User: The target is the thioredoxin-like fold domain-containing protein from Coriobacteriia.

Target sequence: MEIEYITRAGCPSCEAYRRAVIEPLSEEYPGRVRVHRAWDGFMERLNNAERITRVPMVVVTDGGREVMRLLEMPTLERLEDILEPA

Starting nanobody, numbered sequentially along the chain: QVQLQESGGGLVQAGSSLRLACAATGSDFRAYRYGWYRQAPGKQRGMVAIIFVKGTTTYADSVKGRFTISRDNAKNTVYLQMNSLKPEDTATYYCHAKRAPRPGNYGRVPQYWGQGTQVTVSS

In silico complex, binder last:
């Protein structure tokens, strides 16, 4: 499973979350965490299922396929549990 | 095989400062990230602060700007500087170590907990 963080320019809360959660997570799990600007090519691929109507958002993928969307900005520990299943 | 021993807890007045220390033994100190977690009676254990292998830090919103985590690789010790303490900071504080995941390994990595140190903040 991989973490896809959808963000936009001009969003202080998005940058705060990126620095507090996404950046450390990316350092710990290299190649398993990606950051996307809203309305890029990644979001076009997701539009076959559900359009992203609000940012910031965390999307969990497995093999490139969306598994879940997390609108309540998840804690670092929750994302680690997703990346390290028992 | 990491052993963690917390120290520096105590009873203090609101507005005071404390410095917690976590001495780590039994492994390569630099291969781990460290964190402080706390648990008050009737509540779940929650993250307070984490310091990662490369020195990046993250904090719970409730302590941001008041608490500072640091690590001393020469002394194999992690610190939590707690300023402007409030009664709601009263809890048992636990040190936590987690080995950095190796590239290509999706399994769980070793992690260890200390026994905890009590911090009590009175009005």
């Amino acid at each position: 499973m991989e973490i896809e963080y959808i963000t936009r320019a001009g969003c202080p809360s998005c940058e705060a979350y990126r620095r507090a959660v996404i950046e450390p997570l990316s350092e710990e799990y290299p190649g398993r965490v990606r950051v996307h600007r809203a309305w890029d090519g990644f979001m076009e691929r997701l539009n076959n299922a559900e359009r992203i109507t609000r940012v910031p958002m965390v999307v969990v993928t497995d093999g490139g396929r969306e598994v879940m969307r997390l609108l309540e900005m998840p804690t670092l520990e929750r994302l680690e549990d997703i990346l390290e299943p028992a | 095989q990491v052993q963690l021993q917390e120290s520096g807890g105590g009873l203090v007045q609101a507005g005071s400062s404390l410095r917690l220390a976590c001495a780590a033994t039994g492994s390569d100190f630099r291969a781990y990230r460290y964190g402080w977690y706390r648990q008050a009676p009737g509540k779940q254990r929650g993250m307070v602060a984490i310091i990662f292998v490369k020195g990046t830090t993250t904090y719970a919103d409730s302590v941001k700007g008041r608490f500072t985590i640091s690590r001393d690789n020469a002394k194999n010790t992690v610190y939590l500087q707690m300023n402007s303490l409030k009664p709601e900071d009263t809890a048992t504080y636990y040190c936590h170590a987690k080995r950095a995941p190796r590239p290509g390994n999706y399994g769980r990595v070793p992690q260890y907990w200390g026994q905890g140190t009590q911090v009590t903040v009175s009005s």

Expert: All structures here, and all verdicts on binding, come from computation rather than experiment.

User: What happens with Y106->D and R108->M in the binder's CDR3?

Expert: This mutant is computed to be favorable and becomes the reference. Y106 gives up its packing against target R32, and R108 its hydrogen bond to the backbone of target E84. Neither replacement makes a lasting contact. The pose shifts, and the backbones of binder V53 and K54 now hydrogen-bond to target E28, while other contacts disappear. The gain may come from this repositioning, but neither edit can be credited alone.

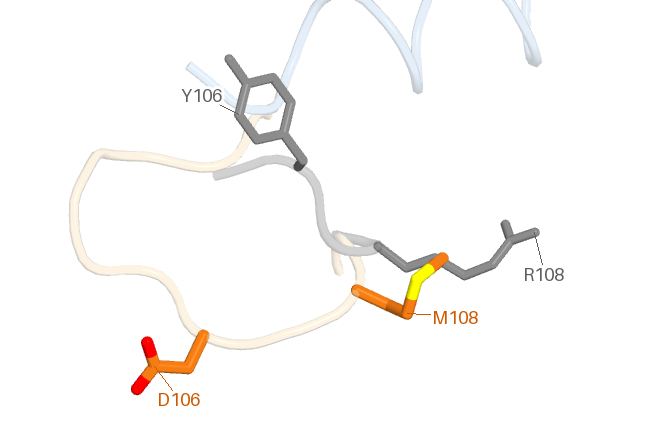
Close-up of Y106->D and R108->M, with old side chains gray and new ones orange; target residues, otherwise blue, are too distant to appear. Each close-up shows one of several predicted models, with close polar atoms joined by dashes; only those that persist from model to model count as bonds in the text.

User: What about K54->Y in CDR2?

Expert: It is computed to be strongly unfavorable. In the reference, K54 lies against target E28 and hydrogen-bonds with it. With tyrosine, no reliable binding arrangement is predicted. A flexible, positive side chain probably suits this acidic spot better than a neutral ring.

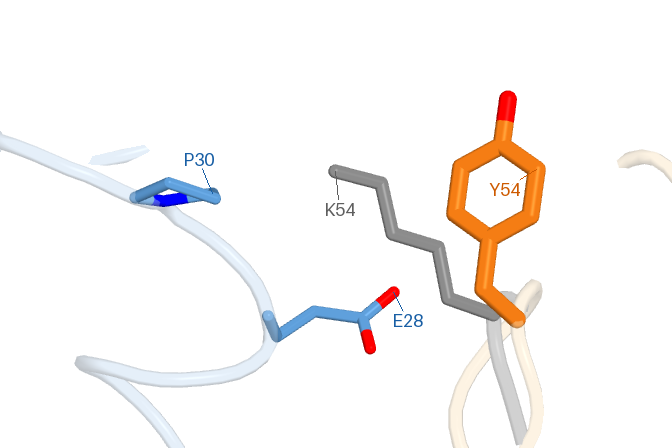
K54->Y beside target E28 and P30.

User: And R33->N, G55->S and K98->T together?

Expert: The combination is computed to be very unfavorable. Binder R33 in CDR1 forms a salt bridge with target E80, K98 in CDR3 pairs with E80 and D81, and G55 in CDR2 only grazes E28. The mutant has no dependable placement. Removing positive charges from this acidic helix is a plausible cause, though the edits are not separated.

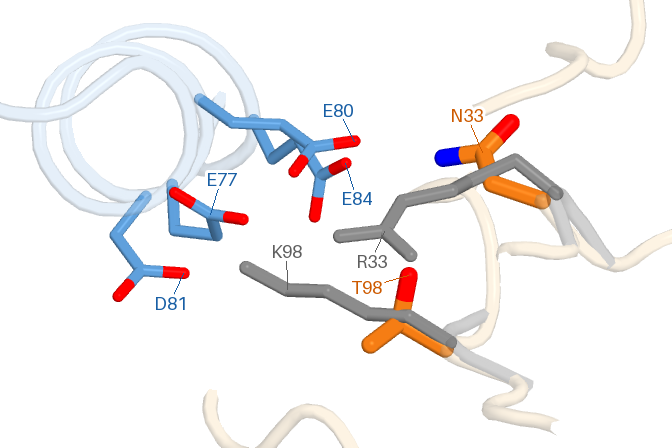
K98->T and R33->N near target E77, E80, D81 and E84.

User: How do R33->A, G55->S and T58->I fare?

Expert: They are computed to be highly unfavorable, and the binding mode becomes uncertain. Alanine cannot keep R33's salt bridge to target E80. In CDR2, T58 hydrogen-bonds to the backbone of target A20 and rests against P24, and isoleucine lacks its hydroxyl. Either loss could matter, as could the serine at 55.

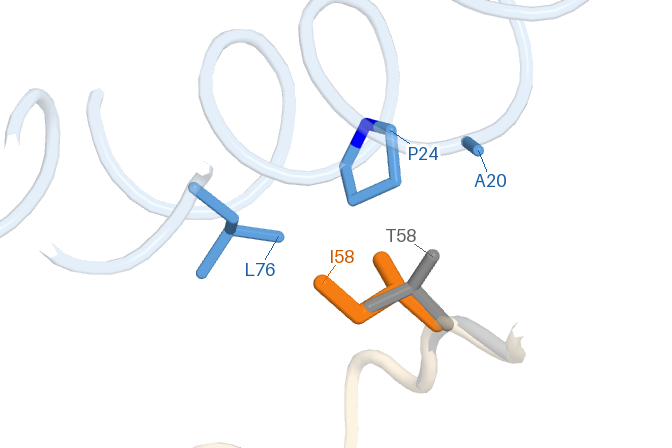
T58->I near target A20, P24 and L76.

User: What does V109->R do in CDR3?

Expert: It is computed to be about neutral, so the reference stays. Valine only brushes target E84, whereas arginine forms salt bridges with E28, E80 and E84 and a hydrogen bond with Y29. However, the pose shifts, and the backbone hydrogen bonds from binder V53 and K54 to E28 vanish. These losses may offset the new charge pairs.

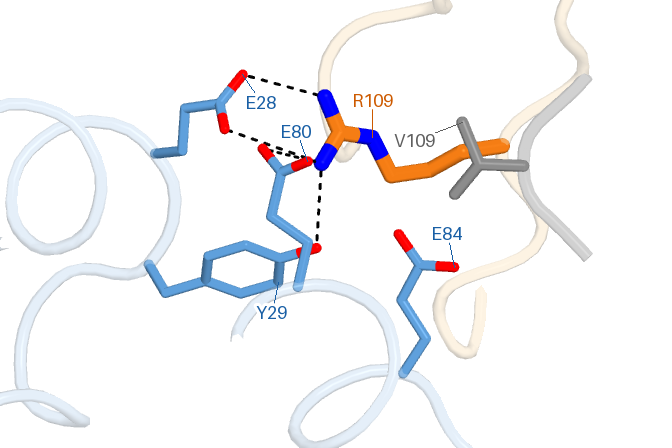
V109->R among target E28, Y29, E80 and E84.

User: Suppose V109->R comes with I50->L and M108->R?

Expert: Together they are computed to be favorable, and all three carry into the new reference. R109 makes the same salt bridges and hydrogen bond, and in the shifted pose binder R33 also reaches target E28. The restored R108 sits at the fringe of target E84 and P85, while L50 in CDR2 touches target L76 more lightly than isoleucine does. Since V109->R alone is neutral, one or both companion edits seem to be needed, although their sparse contacts do not show why.

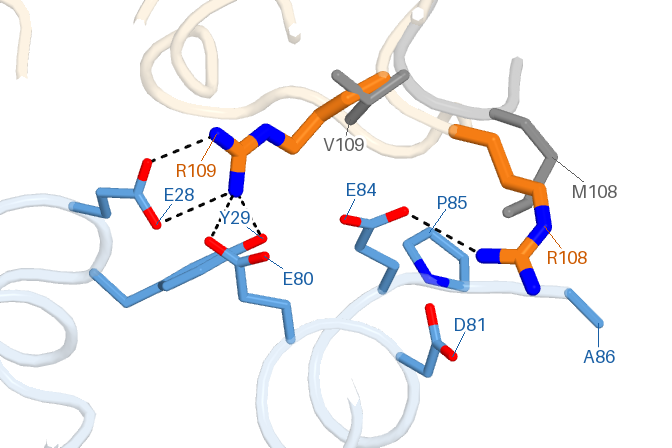
V109->R and M108->R near target E28, Y29, E80, D81, E84 and P85.

User: What comes of R33->W, T56->V and R108->I?

Expert: The result is computed to be sharply unfavorable, with no trustworthy pose. The reference has R33 paired with target E28 and E80, T56 in CDR2 hydrogen-bonded to E27, and R108 near E84 and P85. All three edits put hydrophobic side chains beside carboxylates, which probably leaves those charges without suitable partners.

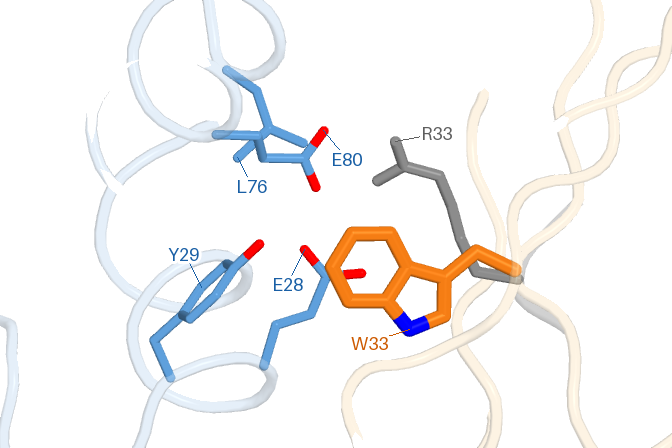
R33->W near target E28, Y29, L76 and E80.

User: How about F52->Y with R108->L?

Expert: This pair is computed to be very unfavorable. F52 in CDR2 nestles against target P24, E28 and L76, while R108 makes only glancing contact. The mutant cannot be placed with confidence. A hydroxyl may fit poorly in the partly nonpolar site around F52, but losing the charge at 108 could also contribute.

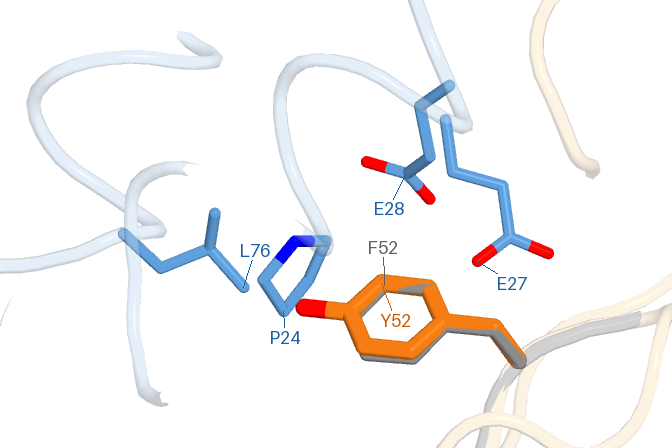
F52->Y against target P24, E27, E28 and L76.

User: And R33->Q by itself?

Expert: On its own, this edit is computed to be strongly unfavorable. The reference's salt bridges to target E28 and E80 require a positive charge, and with glutamine no convincing complex emerges. Glutamine can still donate hydrogen bonds, so polarity alone appears insufficient. Arginine's charge and reach likely matter, which fits the earlier mutants at 33.

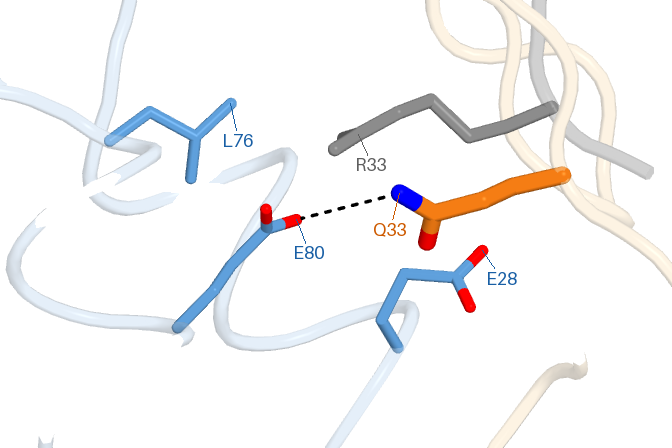
R33->Q near target E28, L76 and E80.

User: What about L50->S and F52->W?

Expert: They are computed to be markedly unfavorable, leaving the pose unresolved. Both positions face target L76, with L50 touching lightly and F52 also lying against P24 and E28. Serine removes nonpolar surface, and tryptophan may be too bulky for the space that phenylalanine fills. Their shares of the loss are unknown.

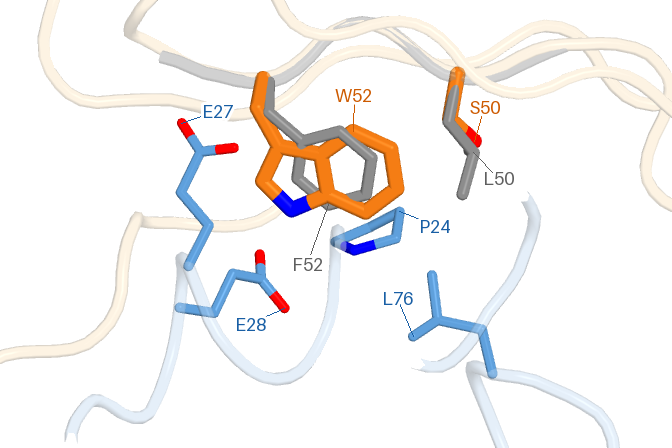
F52->W and L50->S near target P24, E27, E28 and L76.

User: What if the edits are R33->H and K98->F?

Expert: That mutant is computed to be highly unfavorable and has no reliable docking position. In the reference, R33 pairs with target E28 and E80, and K98 with E80 and E84. Histidine is shorter and mostly uncharged at neutral pH, and phenylalanine is nonpolar, so neither is likely to replace those salt bridges.

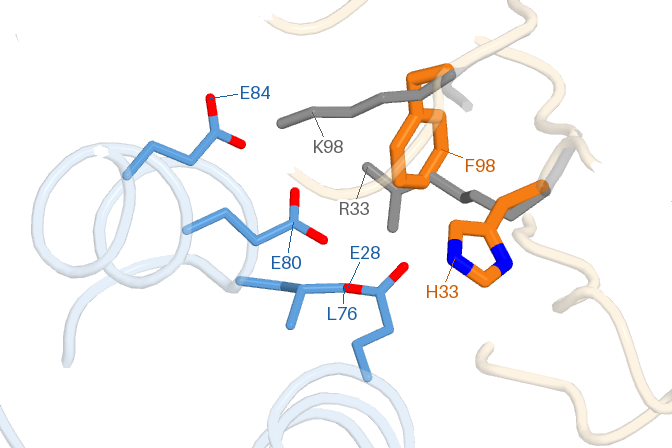
R33->H and K98->F near target E28, L76, E80 and E84.

User: How does K54->R with P101->K compare?

Expert: The pair is computed to make little difference, and the reference is unchanged. K54 rests against target E27, whereas R54 hydrogen-bonds with E28 and lies against E28 and P30. In CDR3, P101's packing against target E28 and Y29 gives way to faint lysine contacts with E84 and P85. The shifted pose also loses the R33 salt bridge to E28 and the T56 hydrogen bond to E27, so gains and losses seem to cancel.

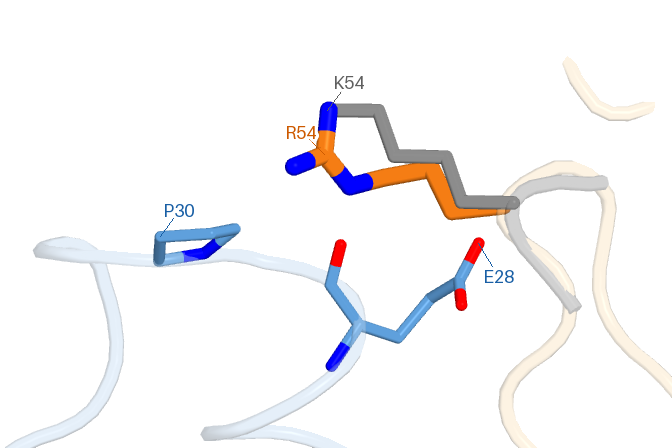
K54->R beside target E28 and P30.

User: What happens with F52->Y, P101->W and R109->N?

Expert: These edits are computed to be very unfavorable, and no credible pose results. They alter F52's contact with target P24, E28 and L76, put a large ring where P101 meets E28 and Y29, and remove the charge that links R109 to E28, E80 and E84. Tyrosine at 52 again accompanies a large loss, but any of the three could be responsible.

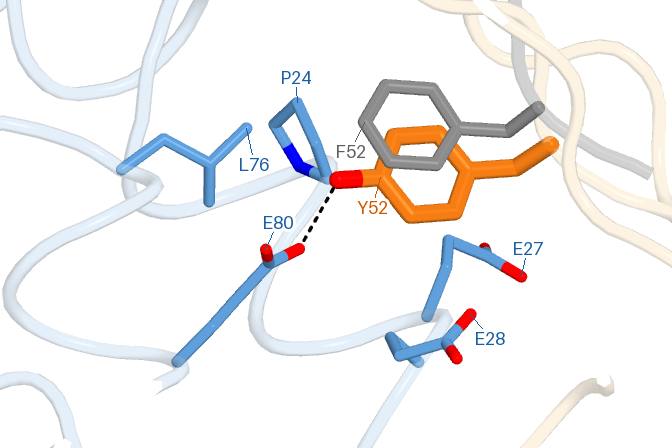
F52->Y near target P24, E27, E28, L76 and E80.

User: And G107->Q in CDR3?

Expert: It is computed to be favorable, making this mutant the reference. Like glycine, glutamine only skims target P85. The difference appears at binder R108, which now forms a salt bridge with target D81, lies against E84 and hydrogen-bonds to the backbone of P85. Glutamine may act indirectly, by favoring a loop shape that presents its neighbor to the target.

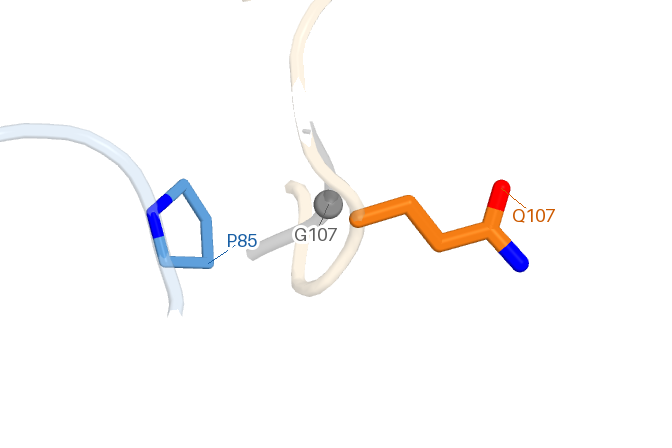
G107->Q beside target P85.

User: What does K54->H do?

Expert: This edit is computed to be unfavorable. K54 now has only marginal contact with target E27, and histidine has no persistent contact at all. So small a difference hardly explains the result. Longer-range attraction to the nearby glutamates may matter, consistent with tyrosine also faring poorly here while the arginine mutant holds level.

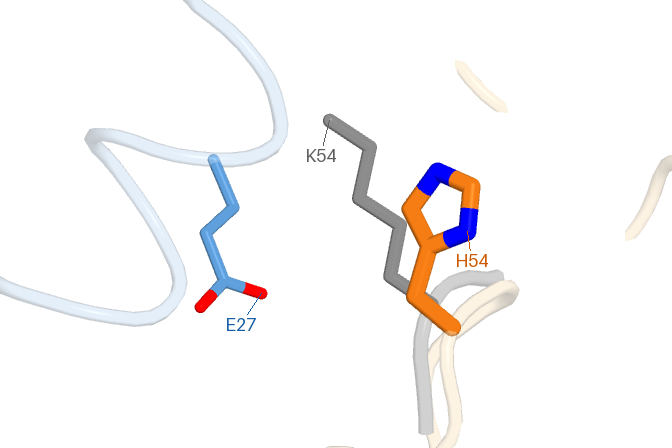
K54->H near target E27.

User: How do K98->R and Q107->E fare?

Expert: They are computed to be strongly unfavorable. R98 keeps lysine's salt bridges to target E80 and E84 and adds D81, binder R109 gains one with E84, and E107 still just grazes P85. But binder R108 loses its bonds to D81 and P85, and R33 loses E28. R98 may compete with R108 for D81, or the negative E107 may disturb the loop beside an acidic surface. The pair cannot distinguish these explanations.

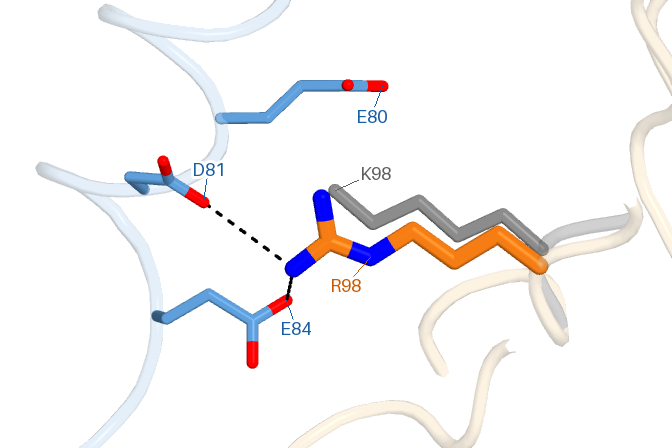
K98->R near target E80, D81 and E84.

User: What about L50->R and T56->V?

Expert: This combination is computed to be heavily unfavorable, with no well-defined pose. L50 lightly touches target L76 and E77, and arginine may crowd that space despite its complementary charge. Valine resembles threonine in shape but lacks the hydroxyl for T56's hydrogen bond to target E27. Neither edit is tested alone.

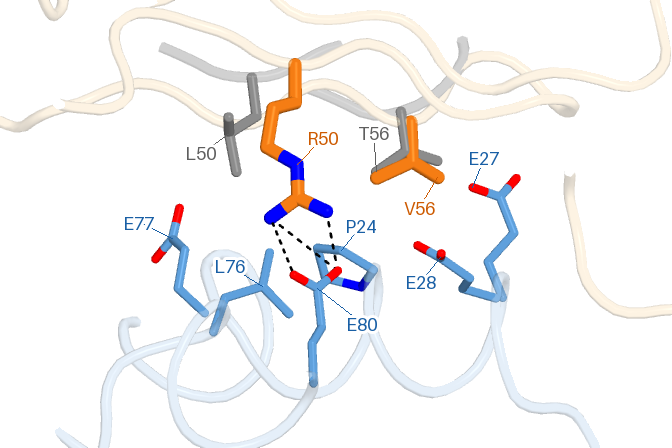
T56->V and L50->R near target P24, E27, E28, L76, E77 and E80.

User: Which design comes out best overall?

Expert: The reference established by G107->Q is computed to be far more favorable than the start, with a moderately confident predicted interface. It carries I50->L, Y106->D, G107->Q and V109->R, with R108 restored.

Final sequence: QVQLQESGGGLVQAGSSLRLACAATGSDFRAYRYGWYRQAPGKQRGMVALIFVKGTTTYADSVKGRFTISRDNAKNTVYLQMNSLKPEDTATYYCHAKRAPRPGNDQRRPQYWGQGTQVTVSS

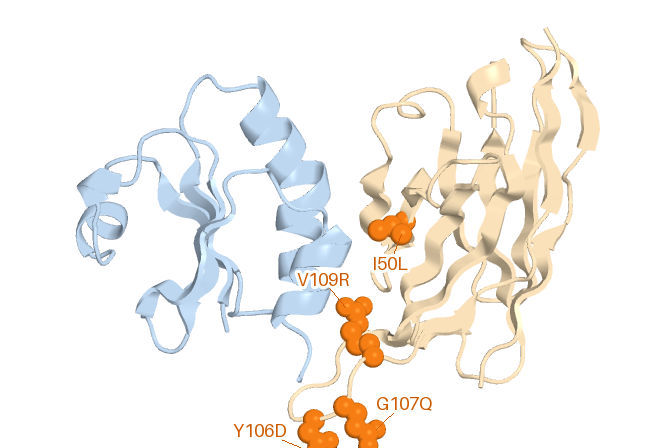
The final complex, with the target pale blue, the binder pale orange and side chains that differ from the start as orange spheres.

User: What does this target want from a binder?

Expert: The predictions favor long, positive side chains facing the target's acidic E28, E80, D81 and E84. Binder R33, K98, R108 and R109 supply them, with R33 the best supported by an isolated edit. Glutamine at 107 appears to help position R108, and lysine or arginine is preferred at 54.

Around these charges, the favored binder keeps F52 against target P24 and L76, leucine at 50, and P101 against E28 and Y29. Hydroxyls on binder Y37, T56 and T58 hydrogen-bond to target E77, E27 and the A20 backbone, respectively, although Y37 is never varied.

The predictions argue against replacing R33 or putting a ring at 54. Less certainly, since the evidence comes from combined edits, they disfavor larger rings at 52, loss of the threonine hydroxyls, neutral residues at 98, and K98->R paired with Q107->E. Extra salt bridges alone do not ensure better predicted binding, so a new charge is best judged by what happens to the surrounding contacts.